The target is a DUF4365 domain-containing protein from Tetragenococcus, and the sequence shown may be just one domain of it.

Target sequence: MLTTSIISVQIRKVFYPFIIAKAKDGHYLYLSLTSKERKDSVFWEVMLRISEANLWLPLDKNTYQLLESDWLSV

The binder is an antibody Fv, starting from: VH: QITLKESGPTLVKPTQTLTLTCTFSGFSVSSAQLAASWIRQPPGKALEWLASILGSDIKSYNPSLKSRLTVTKDTSKNQVVLTMTNMDPVDTATYYCARFDVLAYDYWGQGTLVTVSS VL: DIQMTQSPSSLSTSVGDRVTITCRASQDISNYLAWYQQKPGKAPKLLIYDATTLQSGVASRFSGSGSGTDFTFTISSLQPEDVATYFCQQSDNLPFTFGQGTKLEIK

Modelled complex:
Amino acid sequence: MLTTSIISVQIRKVFYPFIIAKAKDGHYLYLSLTSKERKDSVFWEVMLRISEANLWLPLDKNTYQLLESDWLSV
Amino acid sequence: QITLKESGPTLVKPTQTLTLTCTFSGFSVSSAQLAASWIRQPPGKALEWLASILGSDIKSYNPSLKSRLTVTKDTSKNQVVLTMTNMDPVDTATYYCARFDVLAYDYWGQGTLVTVSS
Amino acid sequence: DIQMTQSPSSLSTSVGDRVTITCRASQDISNYLAWYQQKPGKAPKLLIYDATTLQSGVASRFSGSGSGTDFTFTISSLQPEDVATYFCQQSDNLPFTFGQGTKLEIK
């Protein structure tokens, strides 16, 4: 479902248990990780690669969660 | 206005378990953006990070103390709780709770001095 | 663990003087460094984060510079209310670690 709550963020810092992102308007936020994401070592490795590449990811600004399908397709 | 306040005993005996609570006002501990920590300062020494708890209930602990520490939150009372087992006189310190906002601690409690002596 | 070494450990100077405090990290922490002010009997107060960014509501006489391993905190013109202990903190990796502090006094 498409909602107006989706924003774009860049991953700025990755160190367990924190993932810090920056929105286009310049404010910083923490990602809210699901239990699956937290326990998945591939997820953490992918987040580091995304941070290094300065890629933009869609995020739900109300839940602070990544849209699951985008990072799983990497 | 966000405020944090530590509460708990100020005097404990060696081997006892310390329980401290941090009460938040003006910010909900059920927020997805919660990042709260316990930090202590022994007299005349540097601050030492103890533990953190995130809004997703992810917890992290100082590796040197991990076996003795438990951090939890009580959303009904808007509190973060630290438990530290097997207290020793070297653990005498002022204990702070603080909110980590992205890259720094922007709100701190006043701190509570905990003295450990026989 | 990342060691944070601060200098000087204490400093006594006059109102209106420029104050400089340094902090050195044992490894590259990029710009993940904060500066705090702590007055006797009070909780720390955040002044600067990301090495150079002034916290909202903090006076413009406070500034920070540096990246990597060497960081500097400056008070451009010391005021009487600036008597306190100042310390740095790295937020690059857990465990977060703090400098031992610099006690600032007025002559």

The site consists largely of strands and their neighbouring loops. It offers greasy and aromatic side chains, including Phe15, Phe18, Ile20, Tyr28 and Tyr30, along with charged ones such as Lys13. Binder residues carry H: for the heavy chain or L: for the light, target residues have no prefix, and numbering is sequential along each chain. Every structure and binding effect here is computed, and none is measured in a laboratory. Each candidate is compared with the current lead, initially the starting design.

What does H:S56T do, adding a methyl group to a serine that only grazes Ser32? The swap is predicted to be harmless but no help, so the starting design stays. Threonine rests against Ser32, a contact that apparently adds little.

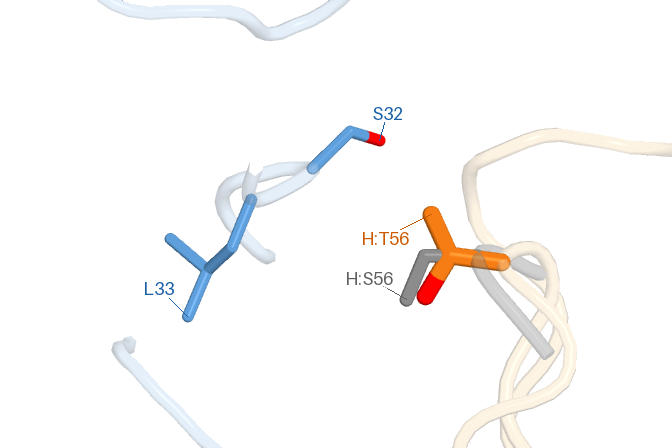
H:S56T near Ser32 and Leu33, with the old side chain gray, the new one orange and target residues blue. Dashes in these pictures mark polar contacts in a single prediction; the text counts only contacts that most of the models share.

H:Val102, in CDR-H3, touches Ile20 and Tyr28 while its backbone hydrogen-bonds to Tyr30. How does H:V102F fare? It comes out ahead in the prediction and becomes the current lead. The ring keeps those contacts and also lies against Leu29 and Tyr30, which probably outweighs H:Phe100 losing its packing with Tyr30.

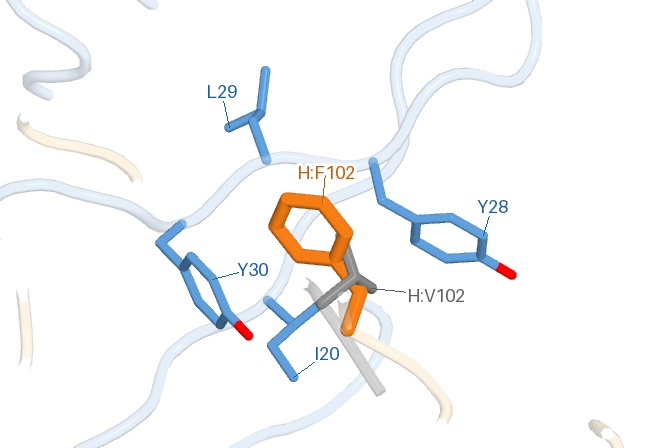
H:V102F among Ile20, Tyr28, Leu29 and Tyr30.

L:Tyr32 touches Lys13 and hydrogen-bonds to the Arg12 backbone, while L:Leu94 meets Phe15 and Phe18. What about L:Y32F with L:L94I? This candidate is predicted to bind worse. The Arg12 bond disappears and isoleucine misses Phe18, although H:Phe100 regains Tyr30. Either swap could be responsible.

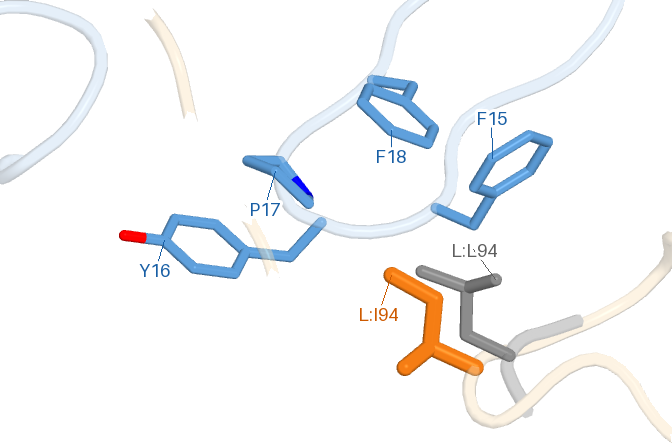
L:L94I beside Phe15, Tyr16, Pro17 and Phe18.

What follows from H:A35L, where a CDR-H1 alanine touches only Tyr30? By the model, the candidate is far more likely to bind, and it takes over as the current lead. Leucine reaches Phe15 and Phe18 as well as Tyr30, and H:Ser60 gains contact with Phe18. The longer side chain probably fills space among these rings and shields them from water.

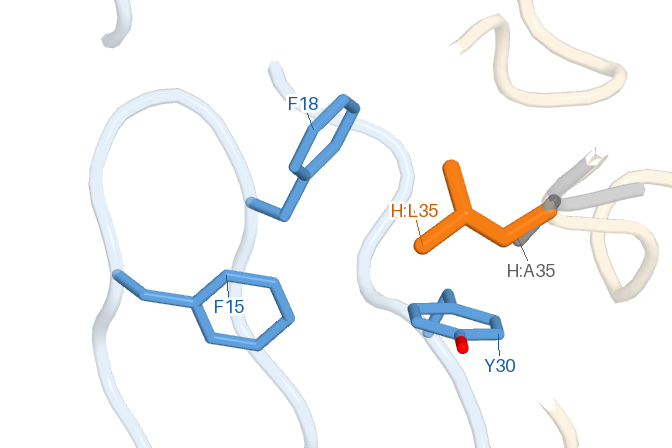
H:A35L with Phe15, Phe18 and Tyr30.

Suppose L:L94K replaces the leucine against Phe15 and Phe18 with lysine: what then? The candidate falls far behind in the prediction. Lysine keeps Phe15 and hydrogen-bonds to the Tyr16 backbone, but leaves Phe18, while H:Leu35 loses Phe15. The new bond seems a poor return for placing a charge in an oily patch.

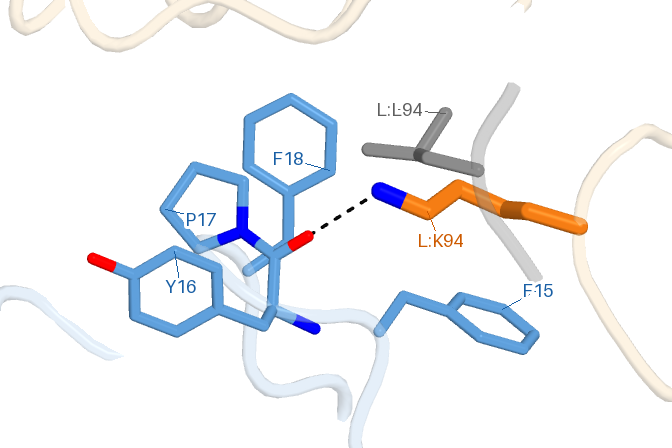
L:L94K beside Phe15, Tyr16, Pro17 and Phe18.

H:Phe102 spans Ile20 and Tyr28 through Tyr30, and L:Leu94 lies against Phe15 and Phe18. How do H:F102L and L:L94T do together? The pair is predicted to be very harmful. The binder shifts its pose, H:Leu102 loses Leu29 and the Tyr30 hydrogen bond, and L:Thr94 trades its ring contacts for a bond to the Tyr16 backbone. H:Gln33 also lets go of Leu29 and Tyr30, so the damage may have several sources.

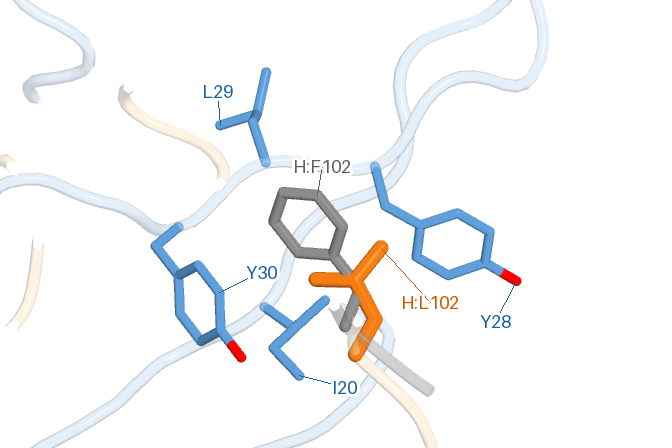
H:F102L among Ile20, Tyr28, Leu29 and Tyr30.

What if H:F102G removes that same ring while H:S60D puts an acid where serine touches Pro17 and Phe18? Predicted binding is far worse. The model cannot place this candidate reliably, so there are no contacts to interpret. Lost packing, a floppier loop and a charge beside nonpolar residues are all possible causes.

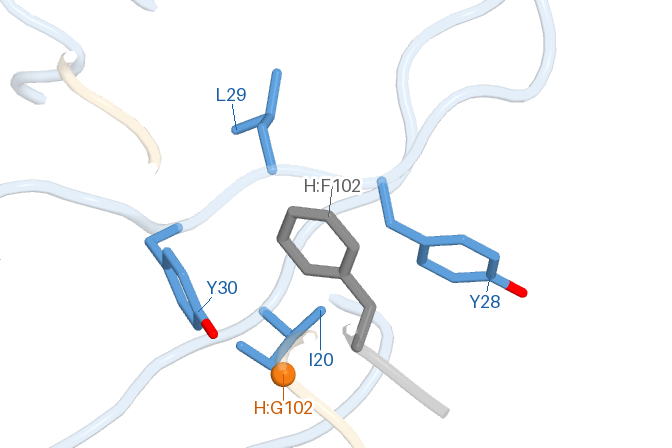
H:F102G, shown with Ile20, Tyr28, Leu29 and Tyr30.

H:Ala32 sits against Tyr64, so what comes of enlarging it with H:A32I? The model makes this candidate less likely to bind. Isoleucine finds no partner beyond Tyr64, and neighbouring H:Gln33 loses its packing with Tyr30, suggesting that the bulk disturbs the loop.

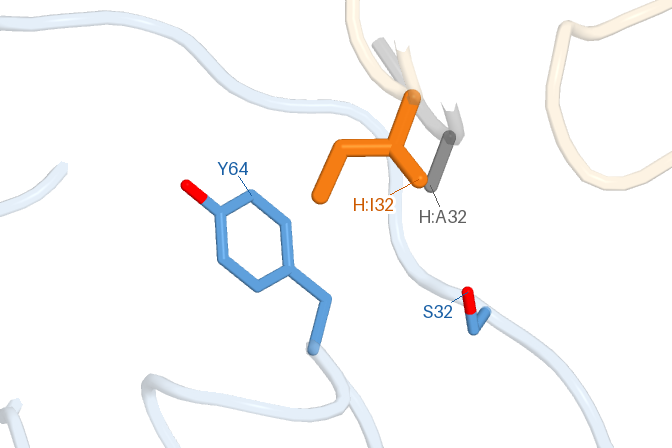
H:A32I near Ser32 and Tyr64.

H:Ser31 has no lasting target contact, whereas H:Phe102 covers Ile20 and Tyr28 through Tyr30. Where does H:S31D with H:F102V land? It comes out behind in the prediction. The aspartate finds no steady partner, valine gives up Leu29 and the Tyr30 hydrogen bond, and H:Leu103 loses Tyr28. The earlier comparison of valine with phenylalanine points toward H:F102V, though the aspartate may contribute.

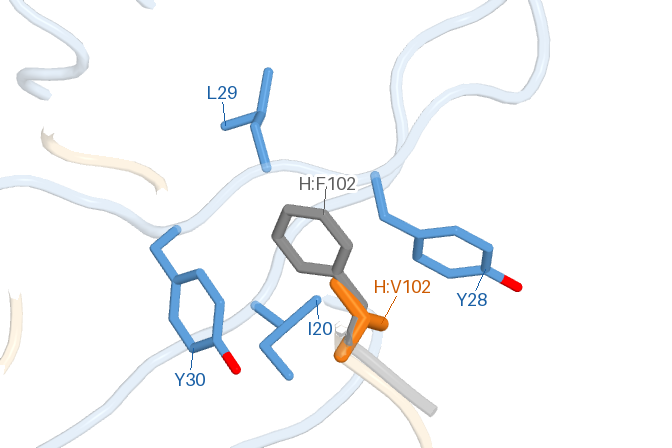
H:F102V among Ile20, Tyr28, Leu29 and Tyr30.

And H:F102I at that same spot, combined with H:L35G where leucine meets Phe15, Phe18 and Tyr30? This candidate is predicted to bind far worse. Isoleucine preserves the ring's packing partners but not its backbone bond, while glycine holds no steady contact. H:Ser52 and H:Ile58 lose contacts too. Emptying the space among the target's rings is a plausible cause, but the swaps are not separated here.

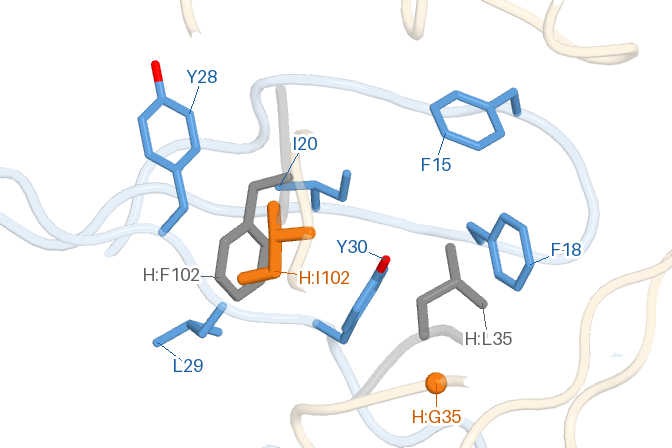
H:F102I and H:L35G with Phe15, Phe18, Ile20, Tyr28, Leu29 and Tyr30.

In the current lead, L:Tyr32 hydrogen-bonds to Arg12 and leans on Arg12 and Lys13. What does L:Y32F do alone? It is predicted to be very harmful. The ring still touches both residues, but the bond is gone, and heavy-chain contacts rearrange, with H:Leu35 losing Phe15 and H:Phe102 losing Ile20. The hydroxyl may help set how the whole Fv sits.

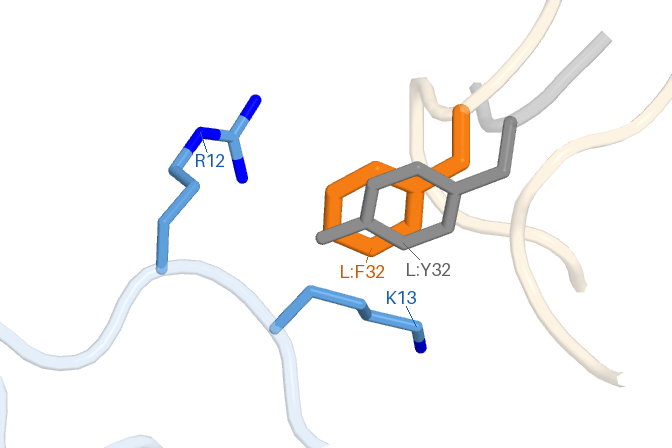
L:Y32F beside Arg12 and Lys13.

How does H:L35I compare, putting an isomer in place of the leucine that touches Phe15, Phe18 and Tyr30? By the model, it is far less likely to bind. Isoleucine misses Phe15, and H:Leu54 and H:Ile58 shed contacts. Since the isomers are similarly greasy, branching nearer the backbone probably gives a poorer fit.

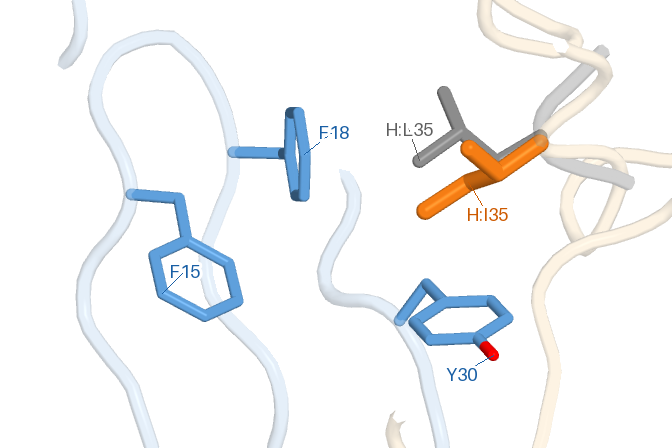
H:L35I with Phe15, Phe18 and Tyr30.

What happens when H:F102R brings a positive charge to the ring's place on Ile20 and Tyr28 through Tyr30? The prediction puts it far behind. Arginine keeps only Tyr28, and H:Leu35 loses Phe15 as H:Phe100 and H:Leu103 gain it. Lost packing, perhaps with repulsion from nearby Lys22, may explain the result.

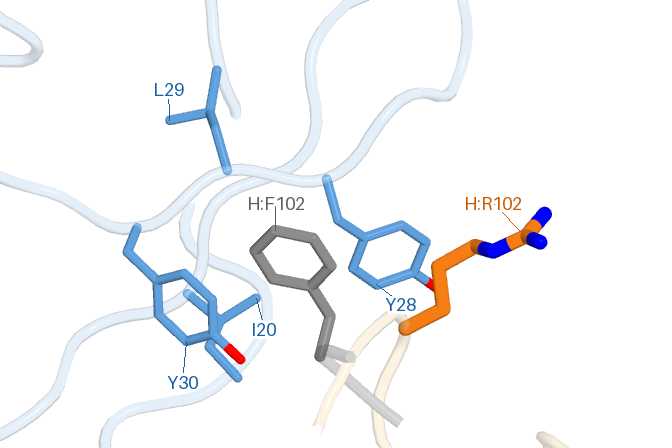
H:F102R among Ile20, Tyr28, Leu29 and Tyr30.

L:Asp50 forms a salt bridge with Arg12. What if L:D50E lengthens it while H:F102L replaces the ring over Ile20 and Tyr28 through Tyr30? The combination is predicted to bind far worse. Glutamate has no stable target contact, and leucine again loses Leu29 and the Tyr30 hydrogen bond. Either loss could matter, and keeping a charge evidently does not guarantee keeping its bridge.

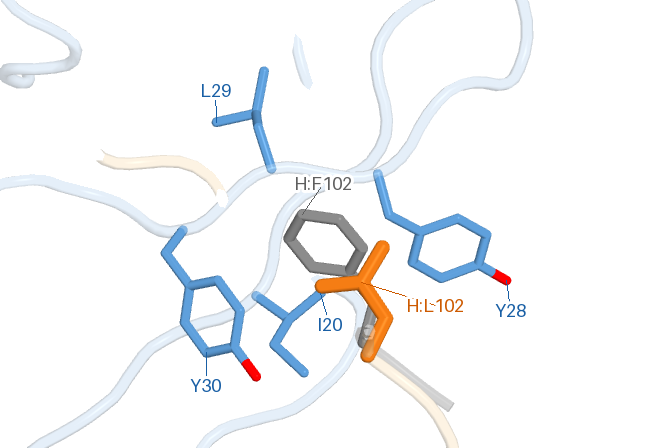
H:F102L, shown with Ile20, Tyr28, Leu29 and Tyr30.

What of H:F102E at the same ring, paired with L:S91R at a serine that just brushes Lys13? The pair is predicted to be helpful and becomes the current lead. Glutamate gives up Leu29 and Tyr30 but keeps Ile20 and Tyr28 and forms a salt bridge with Lys22, while arginine still only brushes Lys13. H:Ala32 gains a backbone bond with Tyr30, and H:Gln33 moves its hydrogen bonding to Tyr28. The bridge and rearranged bonds are plausible reasons, though neither swap can be credited alone.

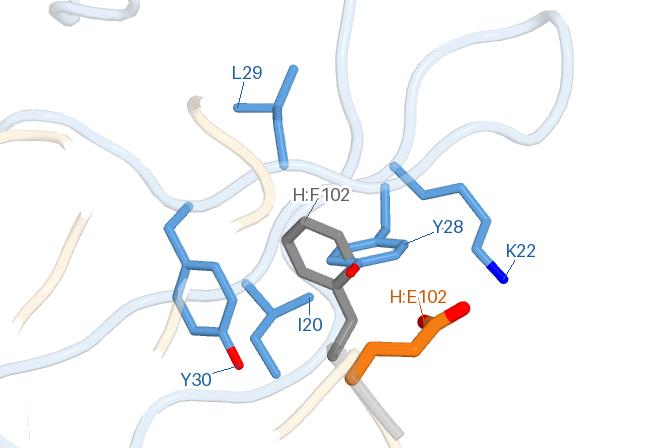
H:F102E with Ile20, Lys22, Tyr28, Leu29 and Tyr30.

L:Asp92 holds Lys13 through a salt bridge and a backbone hydrogen bond. What does L:D92V change? It leaves the candidate far less likely to bind, by the model. The backbone bond survives, but the bridge goes, as does the bond from H:Asp101 to Tyr28. The negative charge therefore seems important.

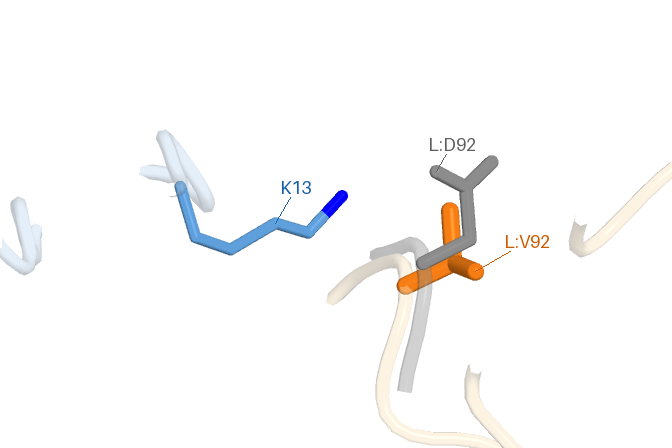
L:D92V beside Lys13.

H:Leu34 skims Tyr30, while H:Asp101 rests on Tyr28 and bonds through its backbone to Tyr28 and Tyr30. How do H:L34R and H:D101H fare? They come out far behind in the prediction. Arginine still only skims Tyr30, histidine has no steady contact, and H:Ala32 and H:Gln33 lose their recently formed bonds, with H:Gln33 returning to Tyr30. Either swap may upset the loop shapes behind this network.

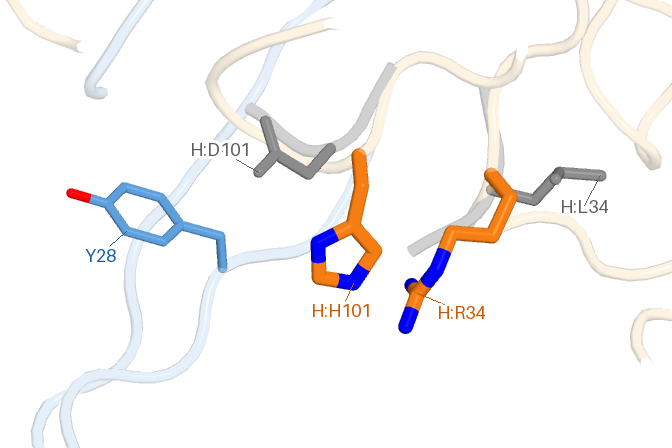
H:D101H and H:L34R near Tyr28.

The best design overall carries H:A35L, H:V102E and L:S91R relative to the start. It is predicted to bind far better than the starting design, and its interface is modelled with confidence.

Its sequence is: VH: QITLKESGPTLVKPTQTLTLTCTFSGFSVSSAQLLASWIRQPPGKALEWLASILGSDIKSYNPSLKSRLTVTKDTSKNQVVLTMTNMDPVDTATYYCARFDELAYDYWGQGTLVTVSS VL: DIQMTQSPSSLSTSVGDRVTITCRASQDISNYLAWYQQKPGKAPKLLIYDATTLQSGVASRFSGSGSGTDFTFTISSLQPEDVATYFCQQRDNLPFTFGQGTKLEIK

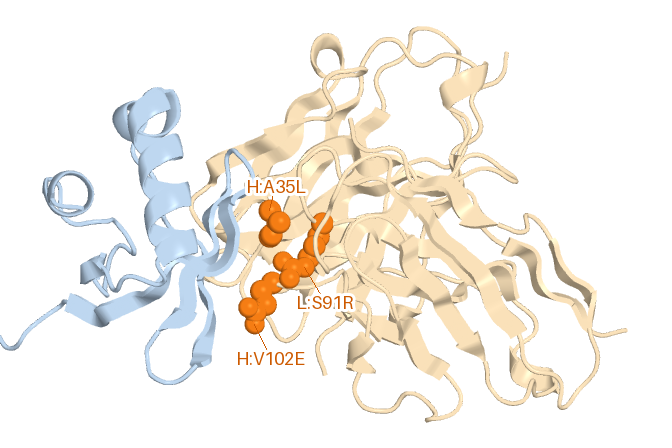
The whole complex, with the target pale blue, the binder pale orange and side chains that differ from the start as orange spheres.

What, then, does this target want? The predictions favor leucines at H:35 and L:94 against Phe15 and Phe18, with H:Leu35 also reaching Tyr30, supported by H:Leu54, H:Ile58 and L:Phe96. Around this greasy centre they favor tyrosine at L:32, a small residue at H:32, aspartate at L:92 for Lys13, and intact backbone bonds from H:Asp101 to Tyr28 and Tyr30. At H:102 they favor phenylalanine for broad packing or, better still when paired with L:Arg91, a glutamate that reaches Lys22. They argue against isoleucine or an empty space at H:35, positive charge at L:94 or H:102, and removing the hydroxyl of L:Tyr32 or the charge of L:Asp92.